# Editing a nanobody against a DUF4286 family protein

A helix-borne methionine, flexible and nonpolar, marked the site studied on the target, a DUF4286 family protein. Its helix also displayed a glutamate, a proline and small alanines, with a strand and a histidine-rich helix nearby.

Target sequence: MIIYNETYVVEASAEAEWLQWMRQEHIPAAMATGYFNSHKILEVVDSPNEGVTYCIQYLTDDMTKYYLFRDRHVHHLHTRHHQQFENRYVLFNSIMKTLN

Starting nanobody, 121 residues: QVQLQESGGGLVQPGGSLRLSCAASGFLFNILASSWVRQAPGEGREWVSFILSASGSTYYADSVKGRFTIARDNVKNTLYLLMDSLKSDDTAVYYCAKLYQTSANKVGRYWGQGTQVTVSS

Here is the predicted structure of the unmutated complex.
């Protein structure tokens, strides 16, 4: 199983707005591309970061689907997110493979 | 229970136009996005366009931007794809799909049967 993970550190004052937009706009758009089978929304507890930290994880069984998603959609999706939340978040990402 | 039926496909000359329709029947619940996906012979499925349920925001594959328009009629439960300036590369079976939320972190998809679009060369 391949997991595309996006970690967002969001200003506390923007948290409610950000979570609603992620659930209604960003995540549905990523899932609508058809490259991922499922997703998870995780709050990172006990984080040393200021603000609130979330992980959005997209799951696929095929590394090729991740590459196509990255090449075709990541820039546009991240641009729309940035236009909405400029100066109120930091984003890190990673691609992971389950070992069990 | 939920059924999606595409129509409006056919044979058209290069440069021509078609309008595809996708009629939905049954109880549609928690729909997040509605989309058009196509599959050319010997190829995998390629997403073409989608529209988000909440905002109505539209997305297009680079290969169809400026030529195709997705639209919806929520009263009739019908999704449309207006295709202009058709090219031979647009020849494919076109599928309607709807993304729905099944649980907090899971989605499912309804699929139609497909409609053939053939652009003559």
């Amino acid at each position: 199983m391949i997991i595309y993970n996006e970690t967002y550190v969001v200003e506390a004052s923007a948290e409610a707005e950000w979570l609603q937009w992620m659930r209604q706009e960003h995540i549905p758009a990523a899932m609508a591309t058809g490259y991922f089978n499922s997703h998870k929304i995780l709050e990172v507890v006990d984080s040393p970061n200021e603000g609130v930290t979330y992980c959005i994880q997209y799951l696929t069984d095929d590394m090729t689907k991740y590459y196509l998603f990255r090449d075709r959609h990541v820039h546009h999706l991240h641009t729309r997110h940035h236009q909405q939340f400029e100066n109120r978040y930091v984003l890190f990402n990673s691609i992971m493979k389950t070992l069990n | 229970q939920v059924q999606l039926q595409e129509s409006g496909g056919g044979l058209v000359q290069p440069g021509g136009s078609l309008r595809l329709s996708c009629a939905a029947s049954g109880f549609l619940f928690n729909i997040l996005a509605s989309s058009w996906v196509r599959q050319a012979p010997g190829e995998g499925r390629e997403w073409v366009s989608f529209i988000l349920s909440a905002s109505g925001s539209t997305y297009y594959a680079d290969s169809v931007k400026g030529r195709f328009t997705i639209a919806r009629d929520n009263v009739k439960n019908t999704l449309y794809l207006l295709m202009d300036s058709l090219k031979s590369d647009d020849t494919a079976v076109y599928y309607c799909a709807k993304l729905y939320q099944t649980s907090a972190n899971k989605v499912g998809r309804y699929w139609g049967q497909g409609t053939q679009v053939t652009v003559s060369s």

All structures and binding outcomes described here were computed, not measured. Numbering ran sequentially along each chain and followed no antibody scheme.

In the starting model, the binder's CDR2 residues F50 and L52 covered the helix from target E25 to T33, while L99 and R109 in CDR3 met target M31. A script chose the edits and applied each set to the incumbent, the best design up to that point. Edited residues always belonged to the binder.

## 1. A104->E

A104 in CDR3 only grazed target H39. Compared with the starting design, the binder carrying A104->E showed a gain in predicted affinity and became the incumbent. The glutamate had no lasting partner, so its own contacts did not explain the gain. Elsewhere, binder S57 and Y59 gained hydrogen bonds to target E25, and binder N105 settled against target H39, while binder L32 and S55 gave up contacts.

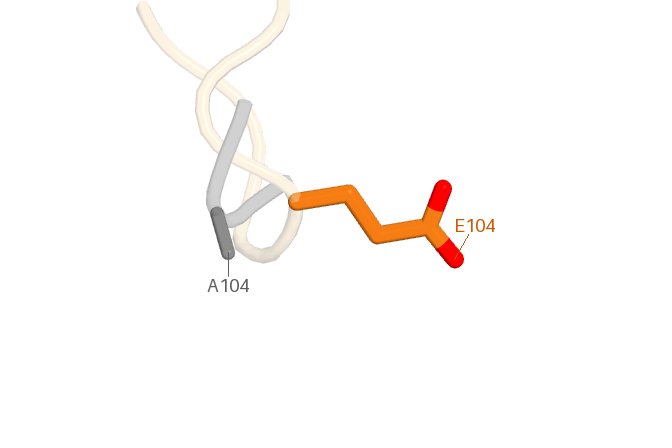
A104->E is shown with the old binder laid onto the new pose, the old side chain gray and the new orange; target residues, blue in close-ups, are too distant to appear. In every panel, a dashed line is a polar contact in that particular model; some don't hold up in repeat predictions, and the text doesn't count them.

## 2. V107->S

V107 in CDR3 lay against target M31 and N37 and paired with the N37 backbone. With V107->S in place, the binder was predicted to underperform the incumbent. Serine merely brushed target M31 and H39, and the backbone pairing disappeared. In this pose, the branched nonpolar valine probably helped hold the loop against the strand.

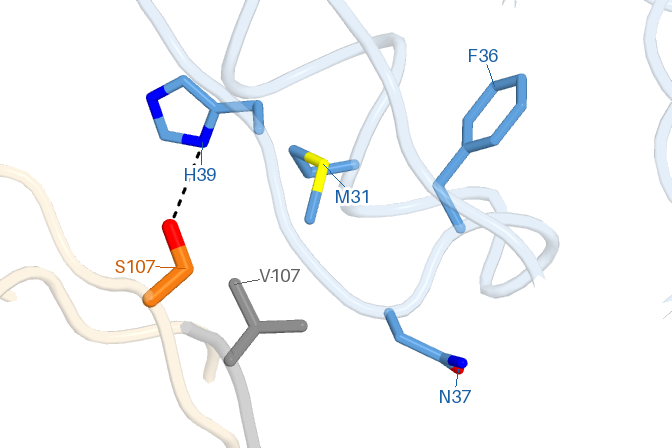
V107->S is shown with target M31, F36, N37 and H39.

## 3. L32->Q, A54->K and Y59->F

Binder L32 skimmed target P28, and A54 rested on target Q24. Y59 hydrogen-bonded to target E25 and R80 and also touched A29 and H76. With these edits, predicted affinity worsened. Q32 remained peripheral and K54 stayed on target Q24, but F59, lacking a hydroxyl, kept only packing against target A29 and R80. The lost hydrogen bonds may have mattered, though no edit was isolated.

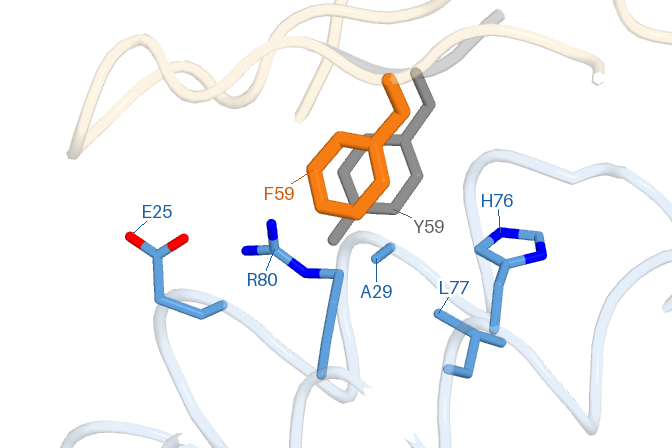
Y59->F is shown with target E25, A29, H76, L77 and R80.

## 4. R109->L

R109 in CDR3 donated hydrogen bonds to the backbone of target M31 and A32. The R109->L variant's predicted engagement with the target faded sharply, and no reliable pose emerged. Arginine can reach exposed carbonyls near the end of a helix, and the shorter, nonpolar leucine presumably offered too little in exchange.

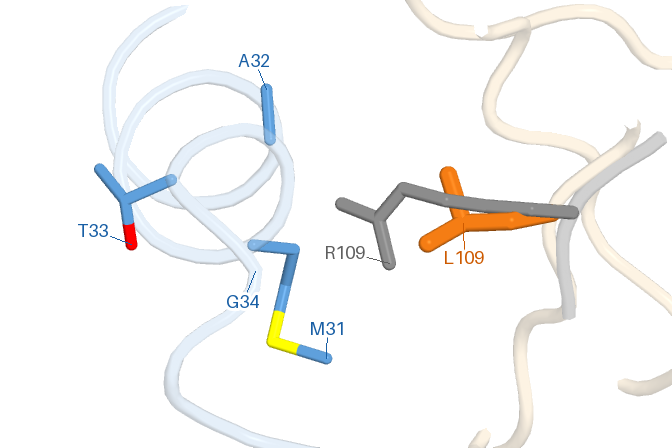
R109->L is shown with target M31, A32, T33 and G34.

## 5. V107->W and R109->S

Binder V107 contacted target M31 and N37, while R109 bonded to the backbone of target M31 and A32. With both replaced, modelled binding deteriorated greatly versus the incumbent. The binder could not be placed with confidence. Tryptophan may have crowded the strand, or serine may have fallen short of the helix, but these effects could not be separated.

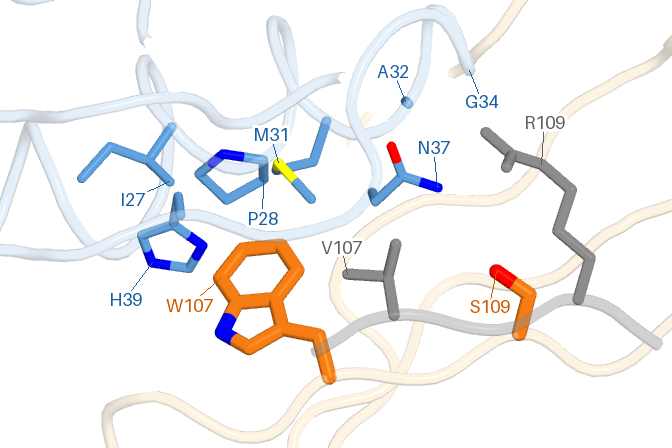
V107->W and R109->S are shown with target residues including P28, M31, A32, N37 and H39.

## 6. F50->L and S57->N

In CDR2, F50 covered target A29, A32 and T33, and S57 hydrogen-bonded to target E25. Placed in the incumbent, these edits shifted predicted binding unfavorably. N57 preserved the bond, but L50 no longer reached target T33, and binder Y59 lost its bond to target E25. A broad ring may have suited this patch of small side chains better, although F50->L was not tested alone.

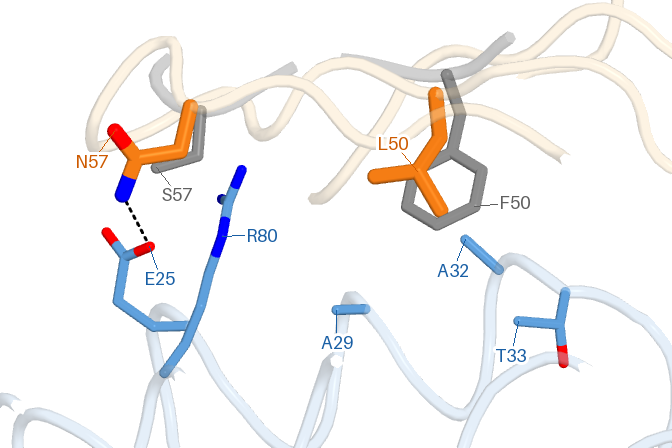
F50->L and S57->N are shown with target E25, A29, A32, T33 and R80.

## 7. Y59->R and V107->S

Binder Y59 bridged target E25 and R80, and V107 lay on target M31 and N37. Relative to the incumbent, the binder carrying both edits gained predicted affinity, and both were carried forward.

The pose shifted. R59 lay along target H73 and H76, hydrogen-bonding to H73 and the R72 backbone, while S107 bonded to target H39. Because V107->S alone had been unfavorable, the arginine made the difference, perhaps by seating the binder where serine could find a polar partner.

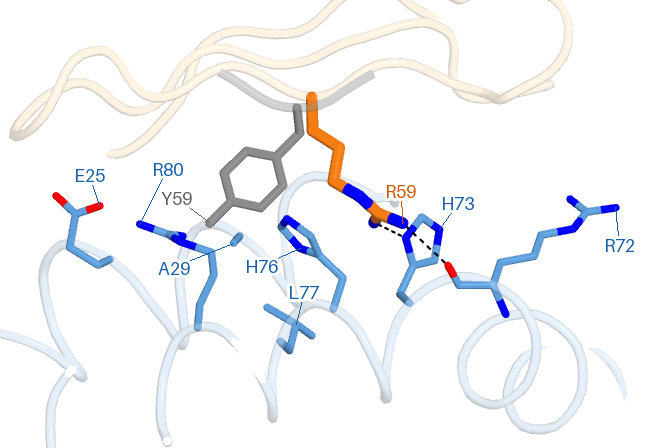
Y59->R is shown with target residues including E25, R72, H73, H76 and R80.

## 8. R59->T

R59 in CDR2 engaged target R72, H73 and H76. With R59->T in place, the binder was predicted to fall far behind the incumbent. Threonine scarcely reached target H76, and binder N105 lost its packing on target I41. The short side chain apparently could not span the gap to the histidine-rich helix.

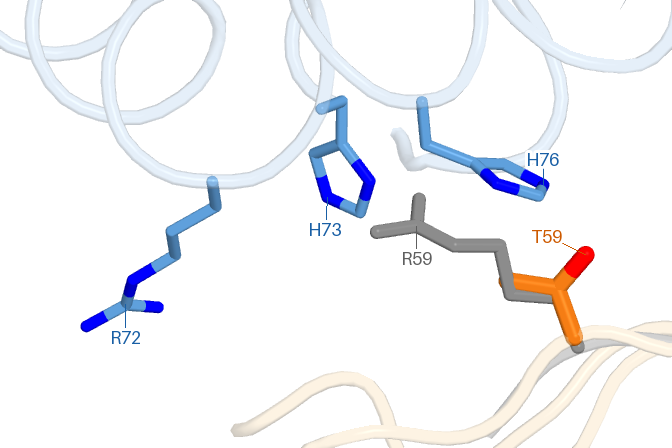
R59->T is shown with target R72, H73 and H76.

## 9. L52->G, S57->Y and R59->E

Binder L52 covered target E25, P28 and A29, S57 grazed target E25 and R80, and R59 held the histidine-rich helix. After these CDR2 edits, predicted affinity worsened greatly. No dependable pose was obtained. Removing a nonpolar side chain, adding a bulky ring and reversing a charge were all plausible causes.

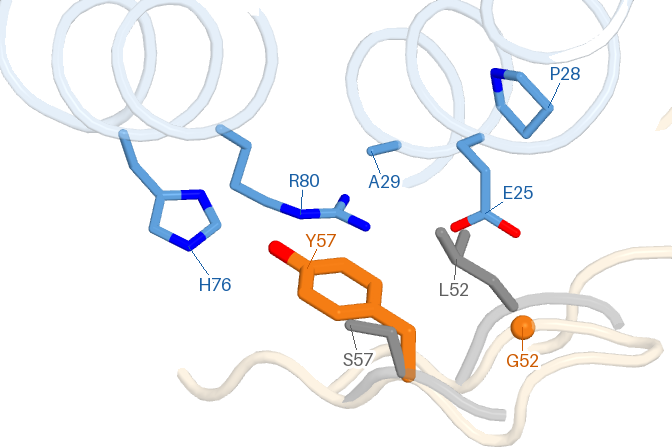
L52->G and S57->Y are shown, laid onto the earlier design's pose, with target E25, P28, A29, H76 and R80.

## 10. A54->S and R59->Y

Binder A54 rested on target Q24, and R59 contacted target R72, H73 and H76. This variant's modelled engagement weakened sharply. S54 hardly met target Q24, while Y59 returned to target A29, H76 and R80 without replacing arginine's bonds to R72 and H73. As in variant 2, tyrosine seemed a poor companion for S107, though A54->S may have contributed.

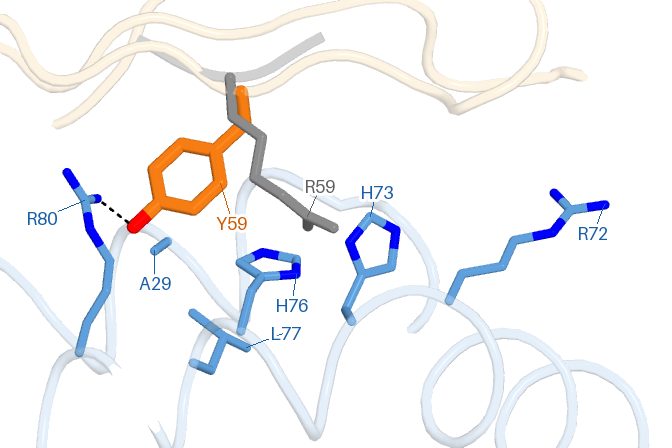
R59->Y is shown with target A29, R72, H73, H76, L77 and R80.

## 11. R109->F

Binder R109 now bonded to the backbone of target M31 and F36. With R109->F, predicted binding held about steady versus the incumbent, which was retained. Phenylalanine gave up those bonds and lay against target A32. Packing by the ring may have offset the loss, suggesting that a positive charge was not essential in this background.

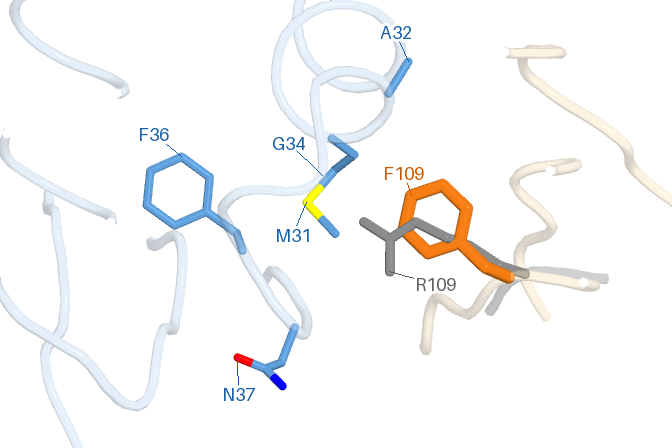
R109->F is shown with target M31, A32, G34, F36 and N37.

## 12. R59->S

Binder R59 lay along target H73 and H76 and bonded to H73 and the R72 backbone. Introduced into the incumbent, R59->S moved predicted binding unfavorably. Serine made no persistent target contact. As with threonine, a hydroxyl close to the backbone seemed no substitute for arginine's reach.

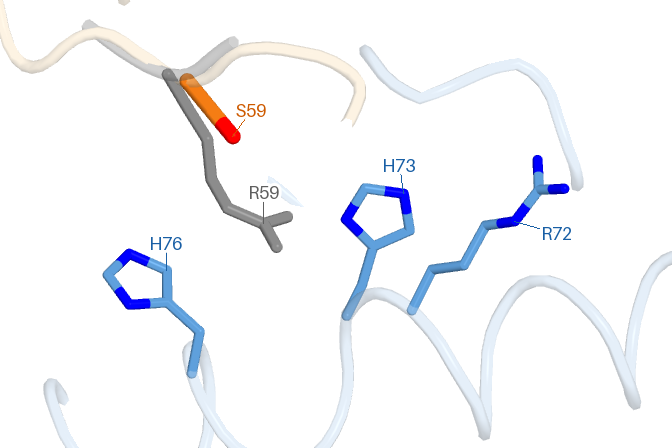
R59->S is shown with target R72, H73 and H76.

## 13. L32->V

L32 in CDR1 sat against target P28. Compared with the incumbent, the binder carrying L32->V showed higher predicted affinity and took its place. Valine touched the same proline, so the contacts did not explain the gain. A compact side chain with less freedom to rotate may simply have fitted the ring more easily.

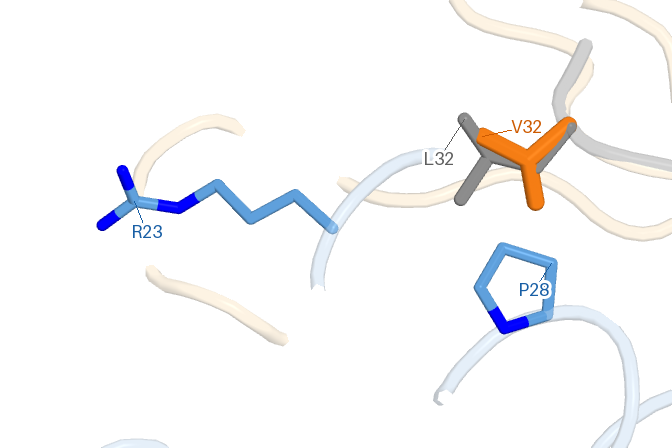
L32->V is shown with target R23 and P28.

## 14. V32->L and R59->L

Binder V32 met target P28, and R59 engaged target R72, H73 and H76. With leucine at both positions, the binder was predicted to trail the incumbent by a wide margin. Its placement was uncertain. The variant undid the preceding gain and removed the hydrogen-bonding group at position 59, and both changes probably counted.

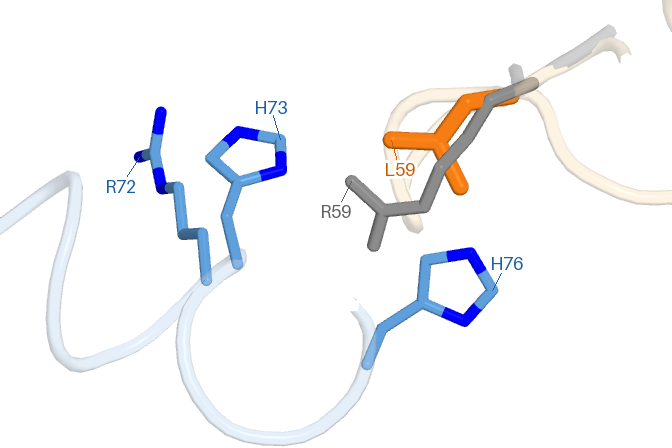
R59->L is shown with target R72, H73 and H76.

## 15. F50->V and R109->H

Binder F50 spanned target A29, A32 and T33, and R109 bonded to the target M31 backbone. Following these edits, computed affinity dropped steeply. The model gave no trustworthy pose. Both replacements were shorter and may have lost their hold on the helix, but neither could be blamed individually.

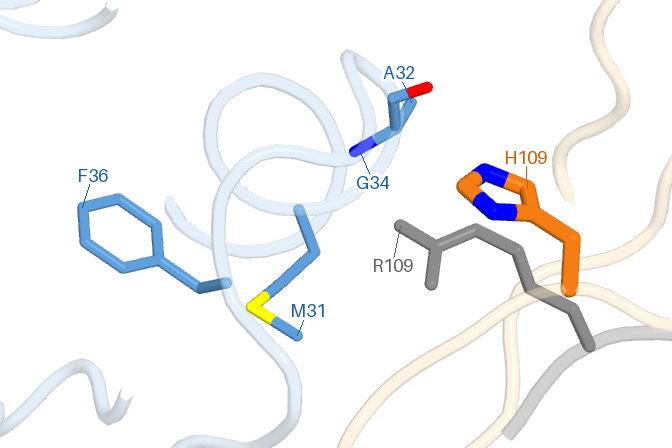
R109->H is shown, laid onto the earlier design's pose, with target M31, A32, G34 and F36.

## 16. F50->V, A54->S and N105->F

Binder F50 covered target A29, A32 and T33, and A54 touched target Q24. N105 rested on target I41 and bonded through its backbone to target H39. The variant's predicted engagement faded greatly.

In a shifted pose, V50 retained only target A32, S54 bonded to target Q24, and F105 lay against target R23 and I41. Reduced coverage of the helix was one plausible cause, consistent with the other F50 replacements, although all of them came with additional edits.

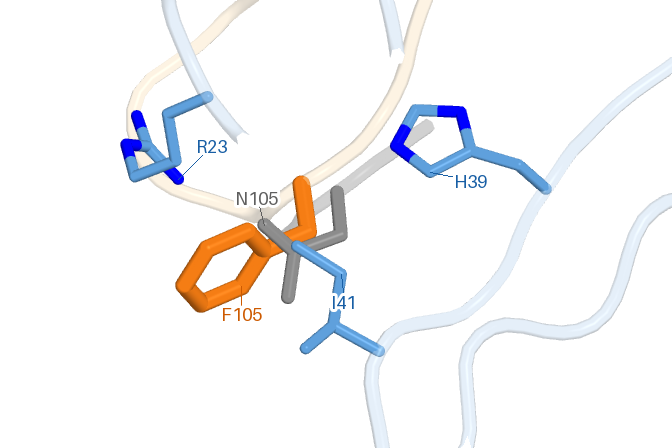
N105->F is shown with target R23, H39 and I41.

## 17. S57->D and N105->Q

Binder S57 lightly touched target R80, while N105 contacted target H39 and I41. With this pair, modelled binding deteriorated versus the incumbent. D57 formed a salt bridge with target R80 but also sat near the negatively charged target E25. Q105 kept the packing on target I41 and bonded to its backbone instead of to H39. Repulsion may have outweighed the salt bridge, or the longer glutamine may have suited the strand less well.

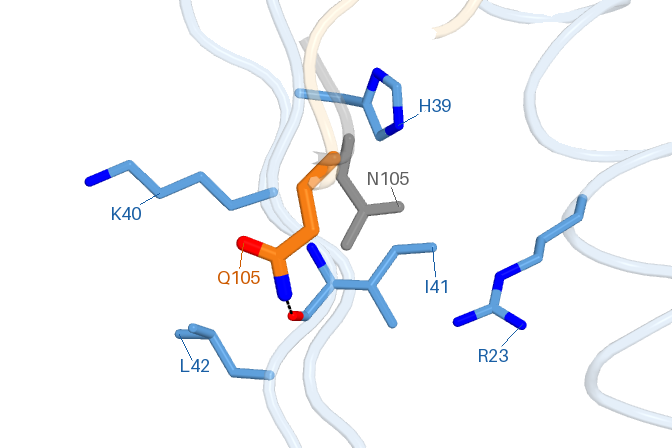
N105->Q is shown with target R23, H39, K40, I41 and L42.

## 18. R109->L

In this incumbent, R109 bonded to the target M31 backbone. R109->L shifted predicted binding unfavorably, though less severely than in variant 4. Leucine only skirted target M31 and G34, and binder F50 lost target T33. New hydrogen bonds from binder S35 and Q101 evidently did not compensate. Leucine seemed to supply neither arginine's bonds nor phenylalanine's packing.

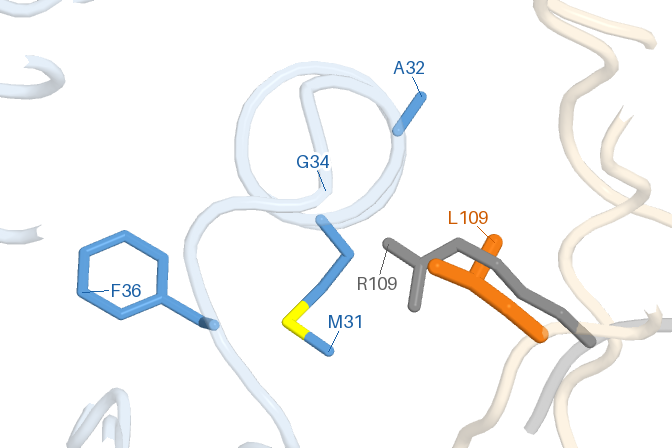
R109->L is shown with target M31, A32, G34 and F36.

## 19. L99->I, K106->E and G108->R

In CDR3, L99 lay on target P28 and M31, K106 grazed target H39, and G108 had no stable partner. Against the incumbent, the binder carrying these edits showed a gain in predicted affinity, and all were kept.

I99 covered target M31 and A32, E106 leaned on target K40, and R108 made only glancing contacts. Binder A33 and S35 gained contacts with target P28 and A32, respectively, while binder F50 lost target T33 and R59 lost its bond to target R72. An acid beside the target's lysine, or a closer fit on the helix, may have helped, but no edit was isolated.

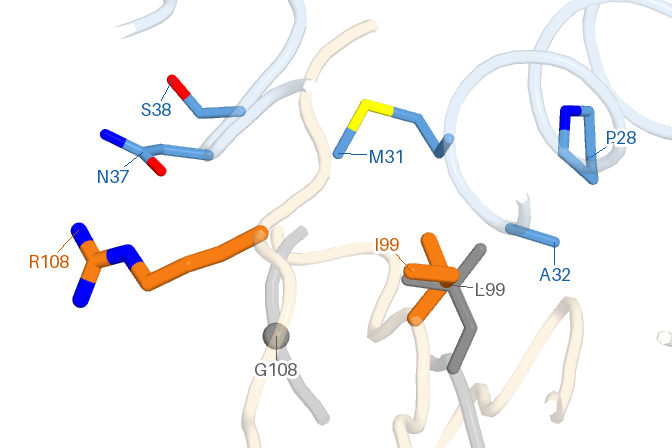
L99->I and G108->R are shown with target P28, M31, A32, N37 and S38.

## The final design

Variant 19 was the overall best, with a confidently modelled interface and far better predicted binding than the start. It carried L32->V, Y59->R, L99->I, A104->E, K106->E, V107->S and G108->R.

Final sequence: QVQLQESGGGLVQPGGSLRLSCAASGFLFNIVASSWVRQAPGEGREWVSFILSASGSTRYADSVKGRFTIARDNVKNTLYLLMDSLKSDDTAVYYCAKIYQTSENESRRYWGQGTQVTVSS

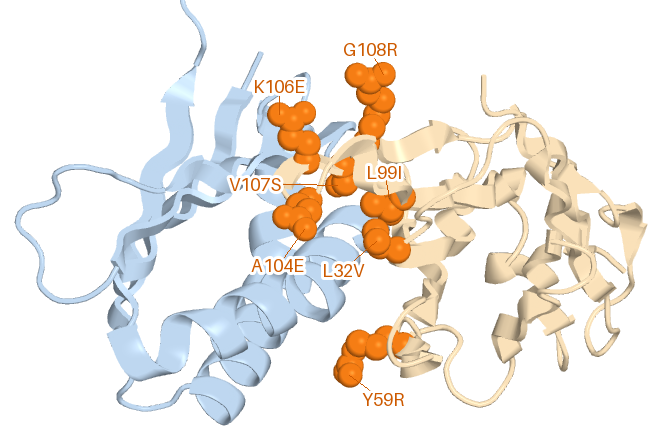
The whole final complex is shown with the target pale blue, the binder pale orange and the side chains that differ from the start as orange spheres.

## What the target wanted from a binder

The predictions favored nonpolar cover over target P28, A29, M31 and A32, supplied chiefly by binder V32, F50, L52 and I99. Valine was preferred to leucine at position 32, and every variant that shrank F50 or L52 fared worse, although always alongside other edits. At binder position 59, the long, hydrogen-bonding arginine was favored for reaching the histidine-rich helix, where it ended against target H76.

Along the strand, the favored design used polar CDR3 residues and backbone pairing, with binder N105, S107 and R109 joining target I41, H39 and N37, respectively. Serine at 107 was favored only in company with R59. Position 109 suited an arginine that could reach the target's backbone carbonyls, finally those of G34 and F36, although phenylalanine was tolerated in one background. Binder E104 and E106 ended beside the basic target residues R23 and K40, without modelled salt bridges.

The predictions argued most directly against short side chains at binder position 59 and leucine at 109. More tentatively, they discouraged stripping nonpolar bulk from CDR2 or placing an acid at binder position 57, where attraction to target R80 came with a like charge beside target E25.